# Fitting a nanobody to a polyketide cyclase

An arginine on a helix is the one charged residue in this patch of a polyketide cyclase from Mycobacteriaceae. The rest is largely threonine, serine and hydrophobic side chains, spread over helix, strands and loop.

The target: MLMPSFKLQPLVESDFNTSDFVYTFSTPLPKDAATVWAELNGESPLHWCKAINKIGWTSPEPRGVGSTRTAKLALPGAAVNERFIVWEESPERYRNAFTVETATFPGTKRFGELYEVVGTATGSLFTWSFFIEPTLGFTRHLKPVIRRGLSGLITDTQKHFA

The starting nanobody: EVQLQASGGGLVQAGGSLRLSCAASGRTSSINVMAWFRQAPGKEREFVTAIFVSEGVASYTDSVKGRFTISRDNAKNTVYLEMNSLKPEDTAVYYCATVKEEVYGVGFSSDDYDYWGQGTQVTVSS

Folding the sequences together gives this model.
């Protein structure tokens, strides 16, 4: 049986500046920013997250705006195809973001993520923002449920680098 | 089991400064993050800043960066918010908050926090 494919609307960077569909988490990490960034964007991104089965790059190097990945989630059959729309690297500050172009499941109009790693005196500060807009109307009462589901990813990341 | 007491609010002129304090008591050994939120009349409670108390690393909402500084005194289980260059838009009730168990990541929504202090009013006159 072929898995279904649902197209999502694209995000742009400024969408992450809104409060309506954005969930943001921060954690200090004891590793420096360059080390964290290299693992976040390595050959097996986020392999430490329990909610993620496997993420693989689907575009050739070098990495940057336009790079693509397929993320297979832990829920069987759930997968998304991601395209990077922001990629910035500078001393002590690394940042990228993607928009999800397609998913194997319905119900999401726009979806994307933004990663930021900033160097600190104790290692780095990792910030992970999720933009999730459902297809159906208003989501205010769903935000706590969605937030709880996302928080495990940040906890898994902190534990990996500890 | 954690009680938070916010204090230090008051009335100041625009451009002025205030220092808020948030003292934690009770089961404080599991506190690894303290945050400040604020709520203006008719608006939702919004994130201002948080500090990871062991690392001393802080995050700030954009509108206060460069003007507000959060710090901690771990011996007193107290965090401070130094507010400088105050603007009328900073007028709000300020609340401190923390979580009930050790959390290695913290969100920027009031829903991410379990324990809340009573607020302290900050009023900035133009």
């Amino acid at each position: 049986m072929l898995m279904p494919s649902f197209k999502l609307q694209p995000l742009v960077e400024s969408d992450f500046n809104t409060s309506d569909f954005v969930y943001t988490f921060s954690t200090p990490l004891p590793k420096d920013a360059a080390t964290v960034w290299a693992e976040l964007n390595g050959e097996s991104p986020l392999h430490w997250c329990k909610a993620i089965n496997k993420i693989g790059w689907t575009s050739p190097e070098p990495r940057g705006v336009g790079s693509t990945r397929t993320a297979k989630l832990a829920l069987p059959g759930a997968a998304v195809n991601e395209r990077f729309i922001v990629w910035e690297e500078s001393p002590e500050r690394y940042r990228n973001a993607f928009t999800v172009e397609t998913a194997t499941f319905p119900g999401t109009k726009r979806f994307g993520e933004l990663y930021e790693v900033v160097g600190t005196a104790t290692g780095s500060l990792f910030t992970w923002s999720f933009f999730i807009e459902p297809t159906l109307g208003f989501t205010r009462h769903l935000k706590p449920v969605i937030r709880r589901g996302l928080s495990g990813l940040i906890t898994d990341t902190q534990k990996h680098f500890a | 089991e954690v009680q938070l007491q916010a204090s230090g609010g008051g009335l100041v002129q625009a451009g002025g400064s205030l220092r808020l304090s948030c003292a934690a008591s009770g089961r404080t050994s599991s506190i690894n993050v303290m945050a400040w939120f604020r709520q203006a009349p008719g608006k939702e409670r919004e994130f201002v800043t948080a500090i990871f108390v062991s690392e001393g690393v802080a995050s700030y909402t954009d509108s206060v960066k460069g003007r507000f500084t959060i710090s901690r005194d771990n011996a007193k289980n107290t965090v401070y918010l130094e507010m400088n260059s105050l603007k009328p838009e900073d007028t709000a009730v300020y609340y401190c908050a923390t979580v009930k168990e050790e959390v290695y990541g913290v969100g920027f929504s009031s829903d991410d926090y379990d324990y809340w202090g009573q607020g302290t009013q900050v009023t900035v006159s133009s």

Numbering runs sequentially along each chain, without an antibody scheme. The binder's CDR3 hydrogen-bonds to the target's Thr24–Thr27 strand and forms salt bridges with that arginine, Arg147. Its CDR2 rests against the target's Pro28, Thr120 and Leu125.

Every structure and outcome here is a prediction, not an experimental result. Each mutant is built from, and compared with, the best design so far: the incumbent.

## Phe108→Thr

The binder's Phe108 lies against the target's Thr24 and Ser26 and shares a backbone hydrogen bond with Thr24. With threonine, predicted affinity is about level, so the incumbent stays. The Thr24 contacts survive, while the Ser26 contact and the binder's Asp111 salt bridge to Arg147 disappear. The ring seems dispensable in this background.

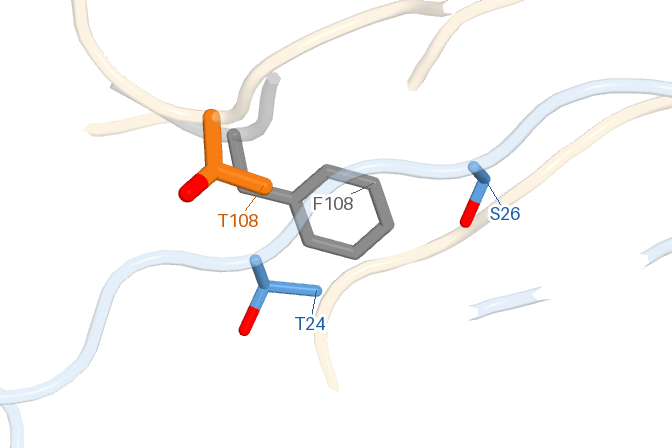
Phe108→Thr beside Thr24 and Ser26, with the old side chain gray, the new one orange and target residues blue. Throughout, dashed lines are the polar contacts of just the one model drawn; the text goes by what most predictions agree on, which may be fewer bonds.

## Lys100→Arg and Gly105→Ile

In CDR3, Lys100 has no lasting target contact, and Gly105 only grazes the target's Ser26, Thr27 and Ile154. Modelling suggests that the pair enhances recognition, and both mutations carry forward. Arg100 also makes no lasting contact, but Ile105 reaches the target's Phe25, Ser151, Ile154 and Thr155. Filling this space between strand and helix is the likely benefit, though the mutations are not tested separately.

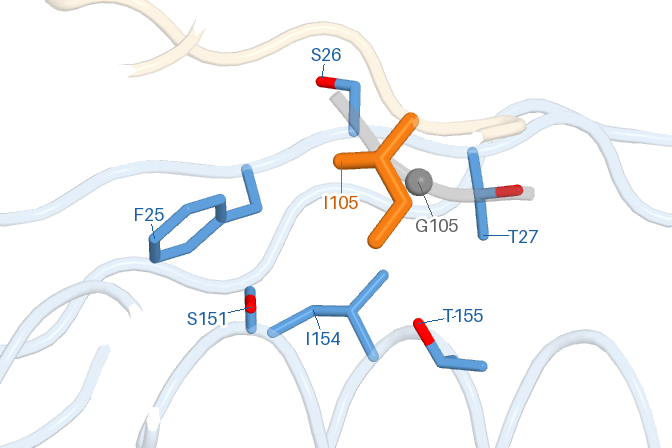
Gly105→Ile among the target's Phe25, Ser151, Ile154 and Thr155.

## Ser59→Thr and Tyr104→Leu

CDR2's Ser59 brushes the target's Ser26 and Leu125, while CDR3's Tyr104 leans on Pro28 and bonds to Thr27 through the backbone. This mutant is predicted to hold on about as tightly as the incumbent, which stays. Thr59 skims Leu125, and Leu104 keeps both of tyrosine's contacts, suggesting that neither requires an aromatic ring.

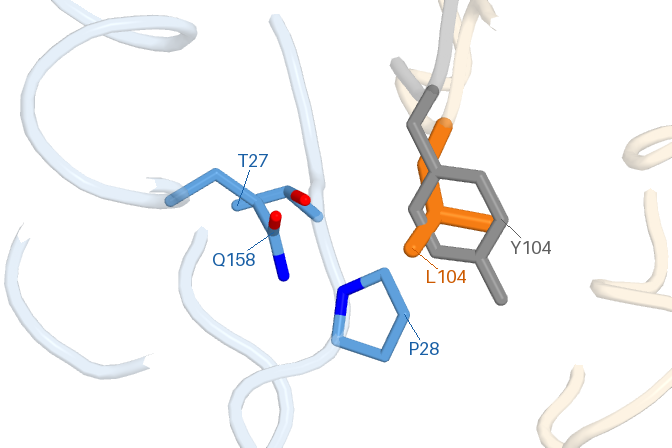
Tyr104→Leu near the target's Thr27, Pro28 and Gln158.

## Val106→Tyr

The binder's Val106 pairs backbone to backbone with the target's Ser26. Tyrosine makes the modelled interaction far weaker and is dropped. It keeps that bond and presses against Ser26, but the binder's Phe108 loses the target's Phe25, and Ser109 no longer rests on Arg147. The large ring may unsettle the neighboring loop residues.

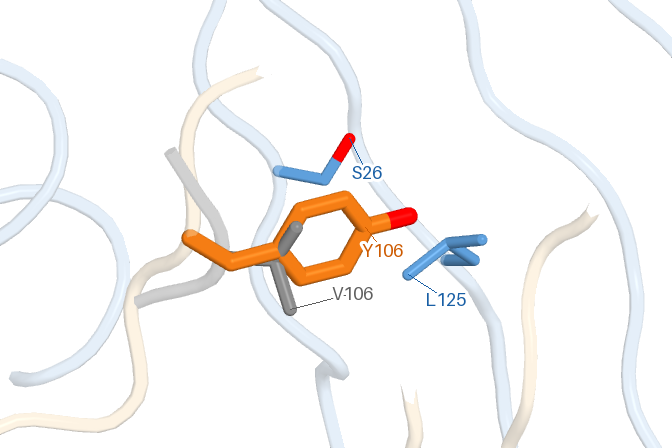
Val106→Tyr with the target's Ser26 and Leu125.

## Gly107→Arg

The binder's Gly107 sits lightly by the target's Thr24 and Phe25. The arginine mutant is likely to bind far less avidly, and glycine stays. Arg107 contacts Phe25, but the binder's Glu55 and Tyr104 lose Pro28, and Ile105 loses Ser151. A long side chain so close to the strand plausibly shifts the whole binder.

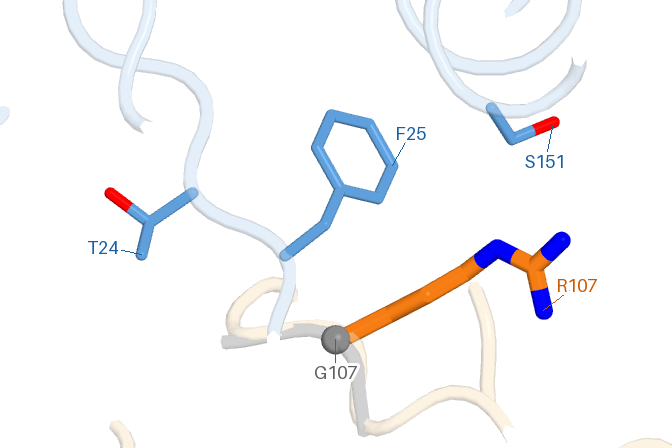
Gly107→Arg near the target's Thr24, Phe25 and Ser151.

## Ile105→Val

The binder's Ile105 spans the target's Phe25, Ser151, Ile154 and Thr155. With valine, predicted binding is impaired, so isoleucine stays. Val105 retains Phe25 and Ile154 but loses Ser151 and Thr155. One carbon shorter, it apparently cannot cover as much of the helix.

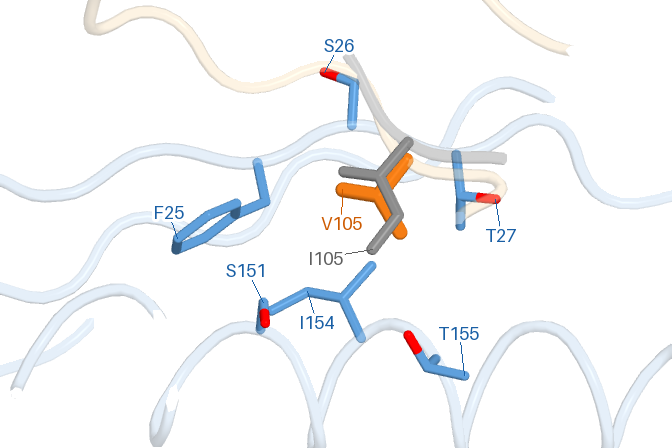
Ile105→Val between the target's Phe25 and its Ser151, Ile154 and Thr155.

## Val106→Ile

The incumbent still has Val106, backbone-bonded to the target's Ser26. Isoleucine brings a predicted gain in affinity and carries forward. The bond is unchanged, and the binder's Asp112 now nestles against Arg147. The local contacts don't explain the gain, though isoleucine, unlike tyrosine, keeps valine's strand-friendly β-branched shape.

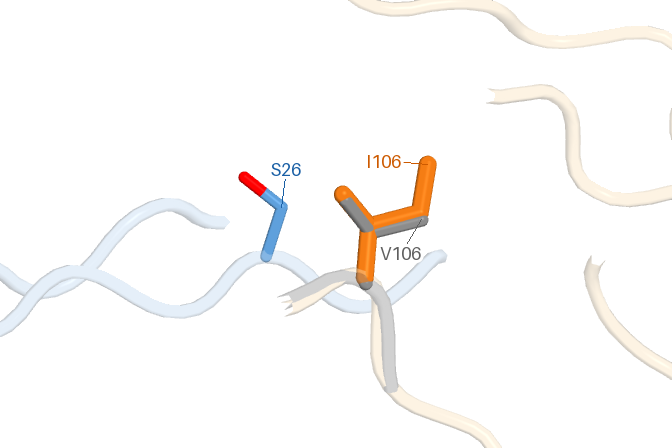
Val106→Ile beside the target's Ser26.

## Ser59→Tyr

The binder's Ser59 makes only glancing contact with the target's Ser26 and Leu125. Modelling suggests that tyrosine severely hinders recognition, and it is discarded. No reliable bound arrangement emerges, so there are no new contacts to read. Since threonine is tolerated alongside Leu104, the ring may simply be too large.

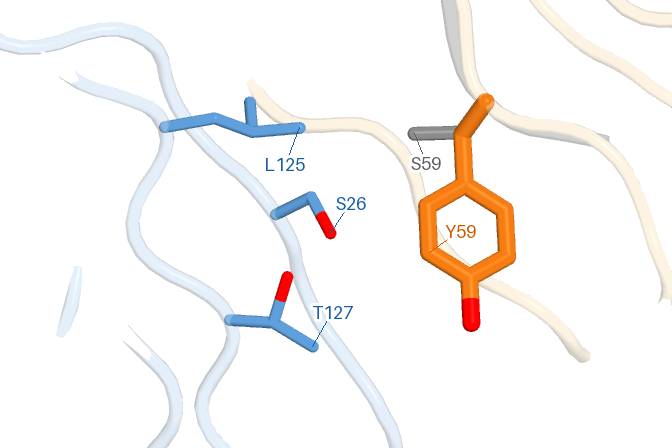
Ser59→Tyr near the target's Ser26, Leu125 and Thr127.

## Asp111→Ser

In the incumbent, Asp111 only skims the target's Pro144 and Arg147. The serine mutant is predicted to hold on more loosely, so aspartate stays. Ser111 still grazes Arg147. Even without a steady salt bridge, a nearby negative charge probably helps attract the arginine.

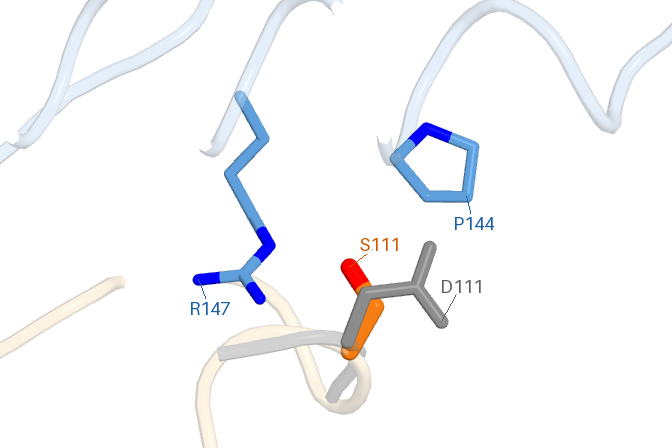
Asp111→Ser near the target's Pro144 and Arg147.

## Ser59→His and Ser109→Thr

The binder's Ser59 lies just within reach of the target's Ser26 and Leu125, and Ser109 rests against Arg147. Together these mutations make the computed interaction far weaker, and neither is kept. The complex cannot be modelled with confidence. Histidine could crowd position 59, as tyrosine seems to, but threonine may share the blame.

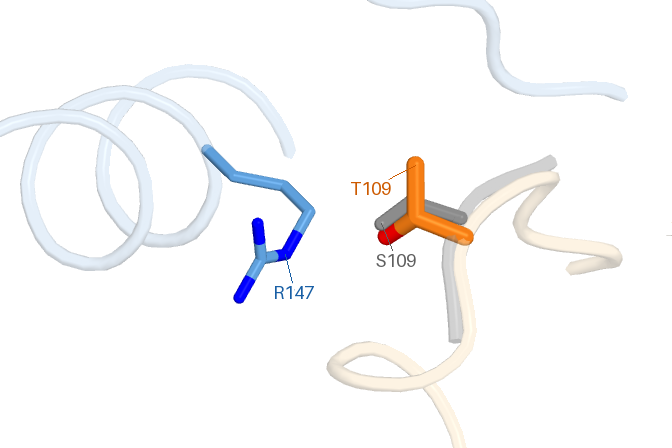
Ser109→Thr beside the target's Arg147.

## Phe52→Tyr and Ser109→Ile

CDR2's Phe52 covers the target's Thr27, Pro28 and Leu125, while Ser109 abuts Arg147. This mutant is likely to bind far less avidly and is set aside. Again there is no dependable picture of the complex. Either a hydroxyl in the largely nonpolar patch or branching beside the arginine could be responsible.

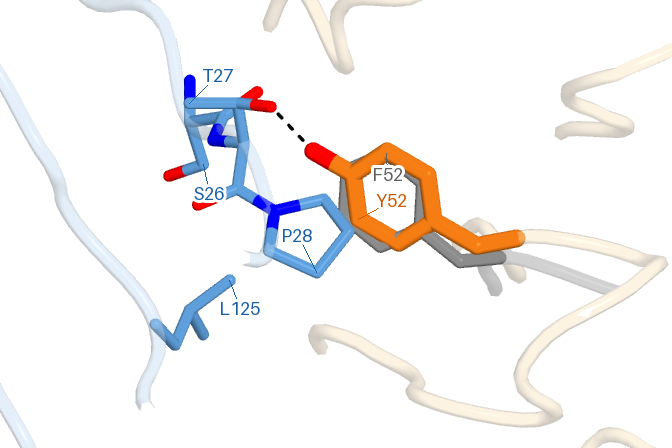
Phe52→Tyr among the target's Ser26, Thr27, Pro28 and Leu125.

## Tyr104→Trp and Ile106→Thr

The binder's Tyr104 touches the target's Pro28 and is backbone-bonded to Thr27, as Ile106 is to Ser26. Predicted binding is badly impaired, so the incumbent stands. Trp104 trades both contacts for a backbone hydrogen bond to Gln158. Thr106 keeps its bond, but the binder's Phe108 loses Phe25 and Ser109 slips off Arg147. Extra bulk at 104, polarity at 106, or both may displace the loop.

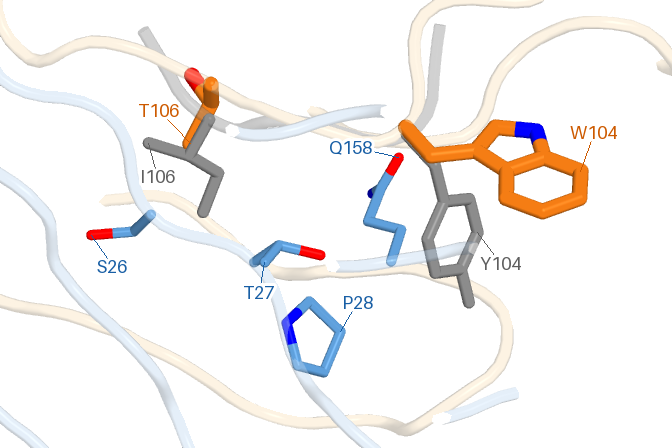
Tyr104→Trp and Ile106→Thr with the target's Ser26, Thr27, Pro28 and Gln158.

## Phe108→Thr in the current background

The binder's Phe108 now lies across the target's Thr24, Phe25 and Ser26. This time threonine gives a predicted loss in affinity, and phenylalanine stays. Thr108 touches Thr24 and hydrogen-bonds to its backbone, but gives up Phe25 and Ser26. The ring has gained Phe25 since the earlier swap, which may be why removing it now costs something.

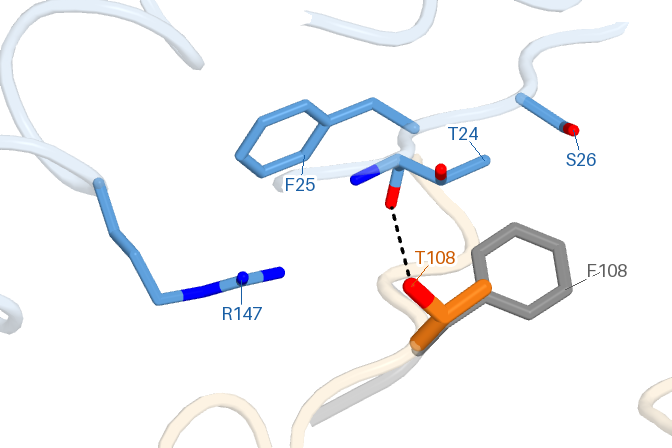
Phe108→Thr with the target's Thr24, Phe25, Ser26 and Arg147.

## Asp112→Glu

The binder's Asp112 sits against the target's Arg147 in a salt bridge. Modelling suggests that glutamate hinders recognition, so it is not kept. The bridge persists, and the binder even adds contacts with Ser26 and Gln158. These don't explain the loss, though a longer, more flexible side chain may cost more to hold in place.

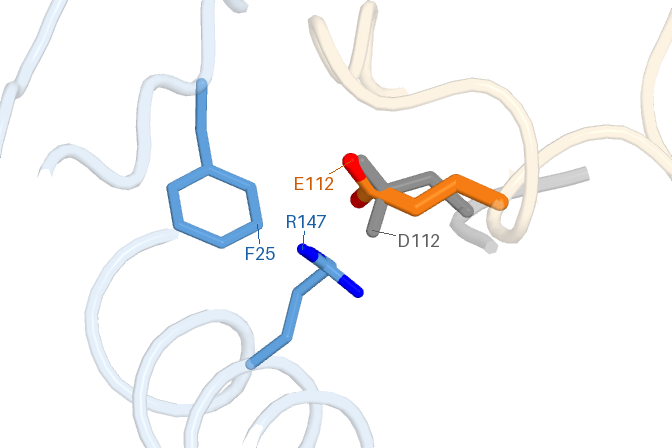
Asp112→Glu near the target's Arg147 and Phe25.

## Phe108→Tyr

The incumbent's Phe108 still spans the target's Thr24, Phe25 and Ser26. The tyrosine mutant is predicted to hold on more tightly and becomes the incumbent. Tyr108 preserves those contacts and adds a hydrogen bond to Ser26. A ring with a polar tip seems well suited to this hydroxyl-rich strand.

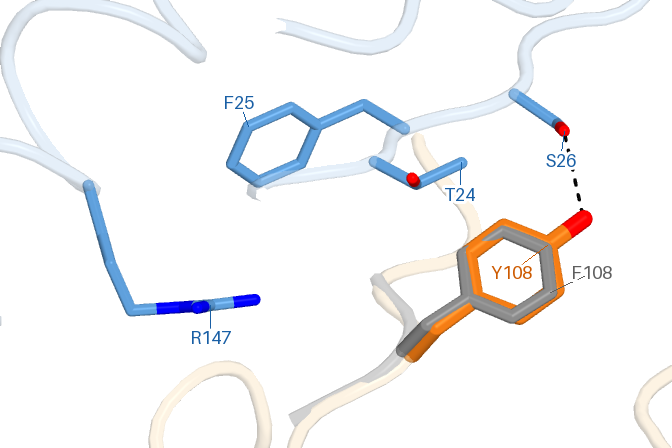
Phe108→Tyr with the target's Thr24, Phe25, Ser26 and Arg147.

## What this target wants

The best design carries Lys100→Arg, Gly105→Ile, Val106→Ile and Phe108→Tyr. It is predicted to bind far better than the start, with a confidently modelled interface.

Its sequence: EVQLQASGGGLVQAGGSLRLSCAASGRTSSINVMAWFRQAPGKEREFVTAIFVSEGVASYTDSVKGRFTISRDNAKNTVYLEMNSLKPEDTAVYYCATVREEVYIIGYSSDDYDYWGQGTQVTVSS

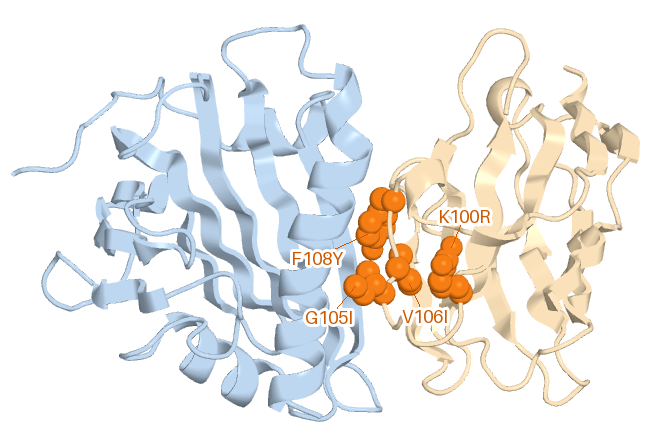
The final complex, with the target pale blue, the binder pale orange and mutated side chains as orange spheres.

The predictions favor a CDR3 that follows the target's strand, with backbone hydrogen bonds from binder positions 104 and 106. They prefer isoleucine at 105, wedged between the target's Phe25 and helix, isoleucine at 106, and tyrosine at 108 to cover the strand and bond to Ser26. Tyrosine, or apparently leucine, serves at 104. Around the target's Arg147, they favor aspartates at 111 and 112. In CDR2, Phe52, Glu55 and Val57 cover the target's Pro28, Leu125 and nearby loop.

They disfavor tyrosine at binder positions 59 and 106 and arginine in place of Gly107, so 59 and 107 look best kept small. Phe52 and Ser109 are safest left alone, although the evidence there comes only from paired mutations.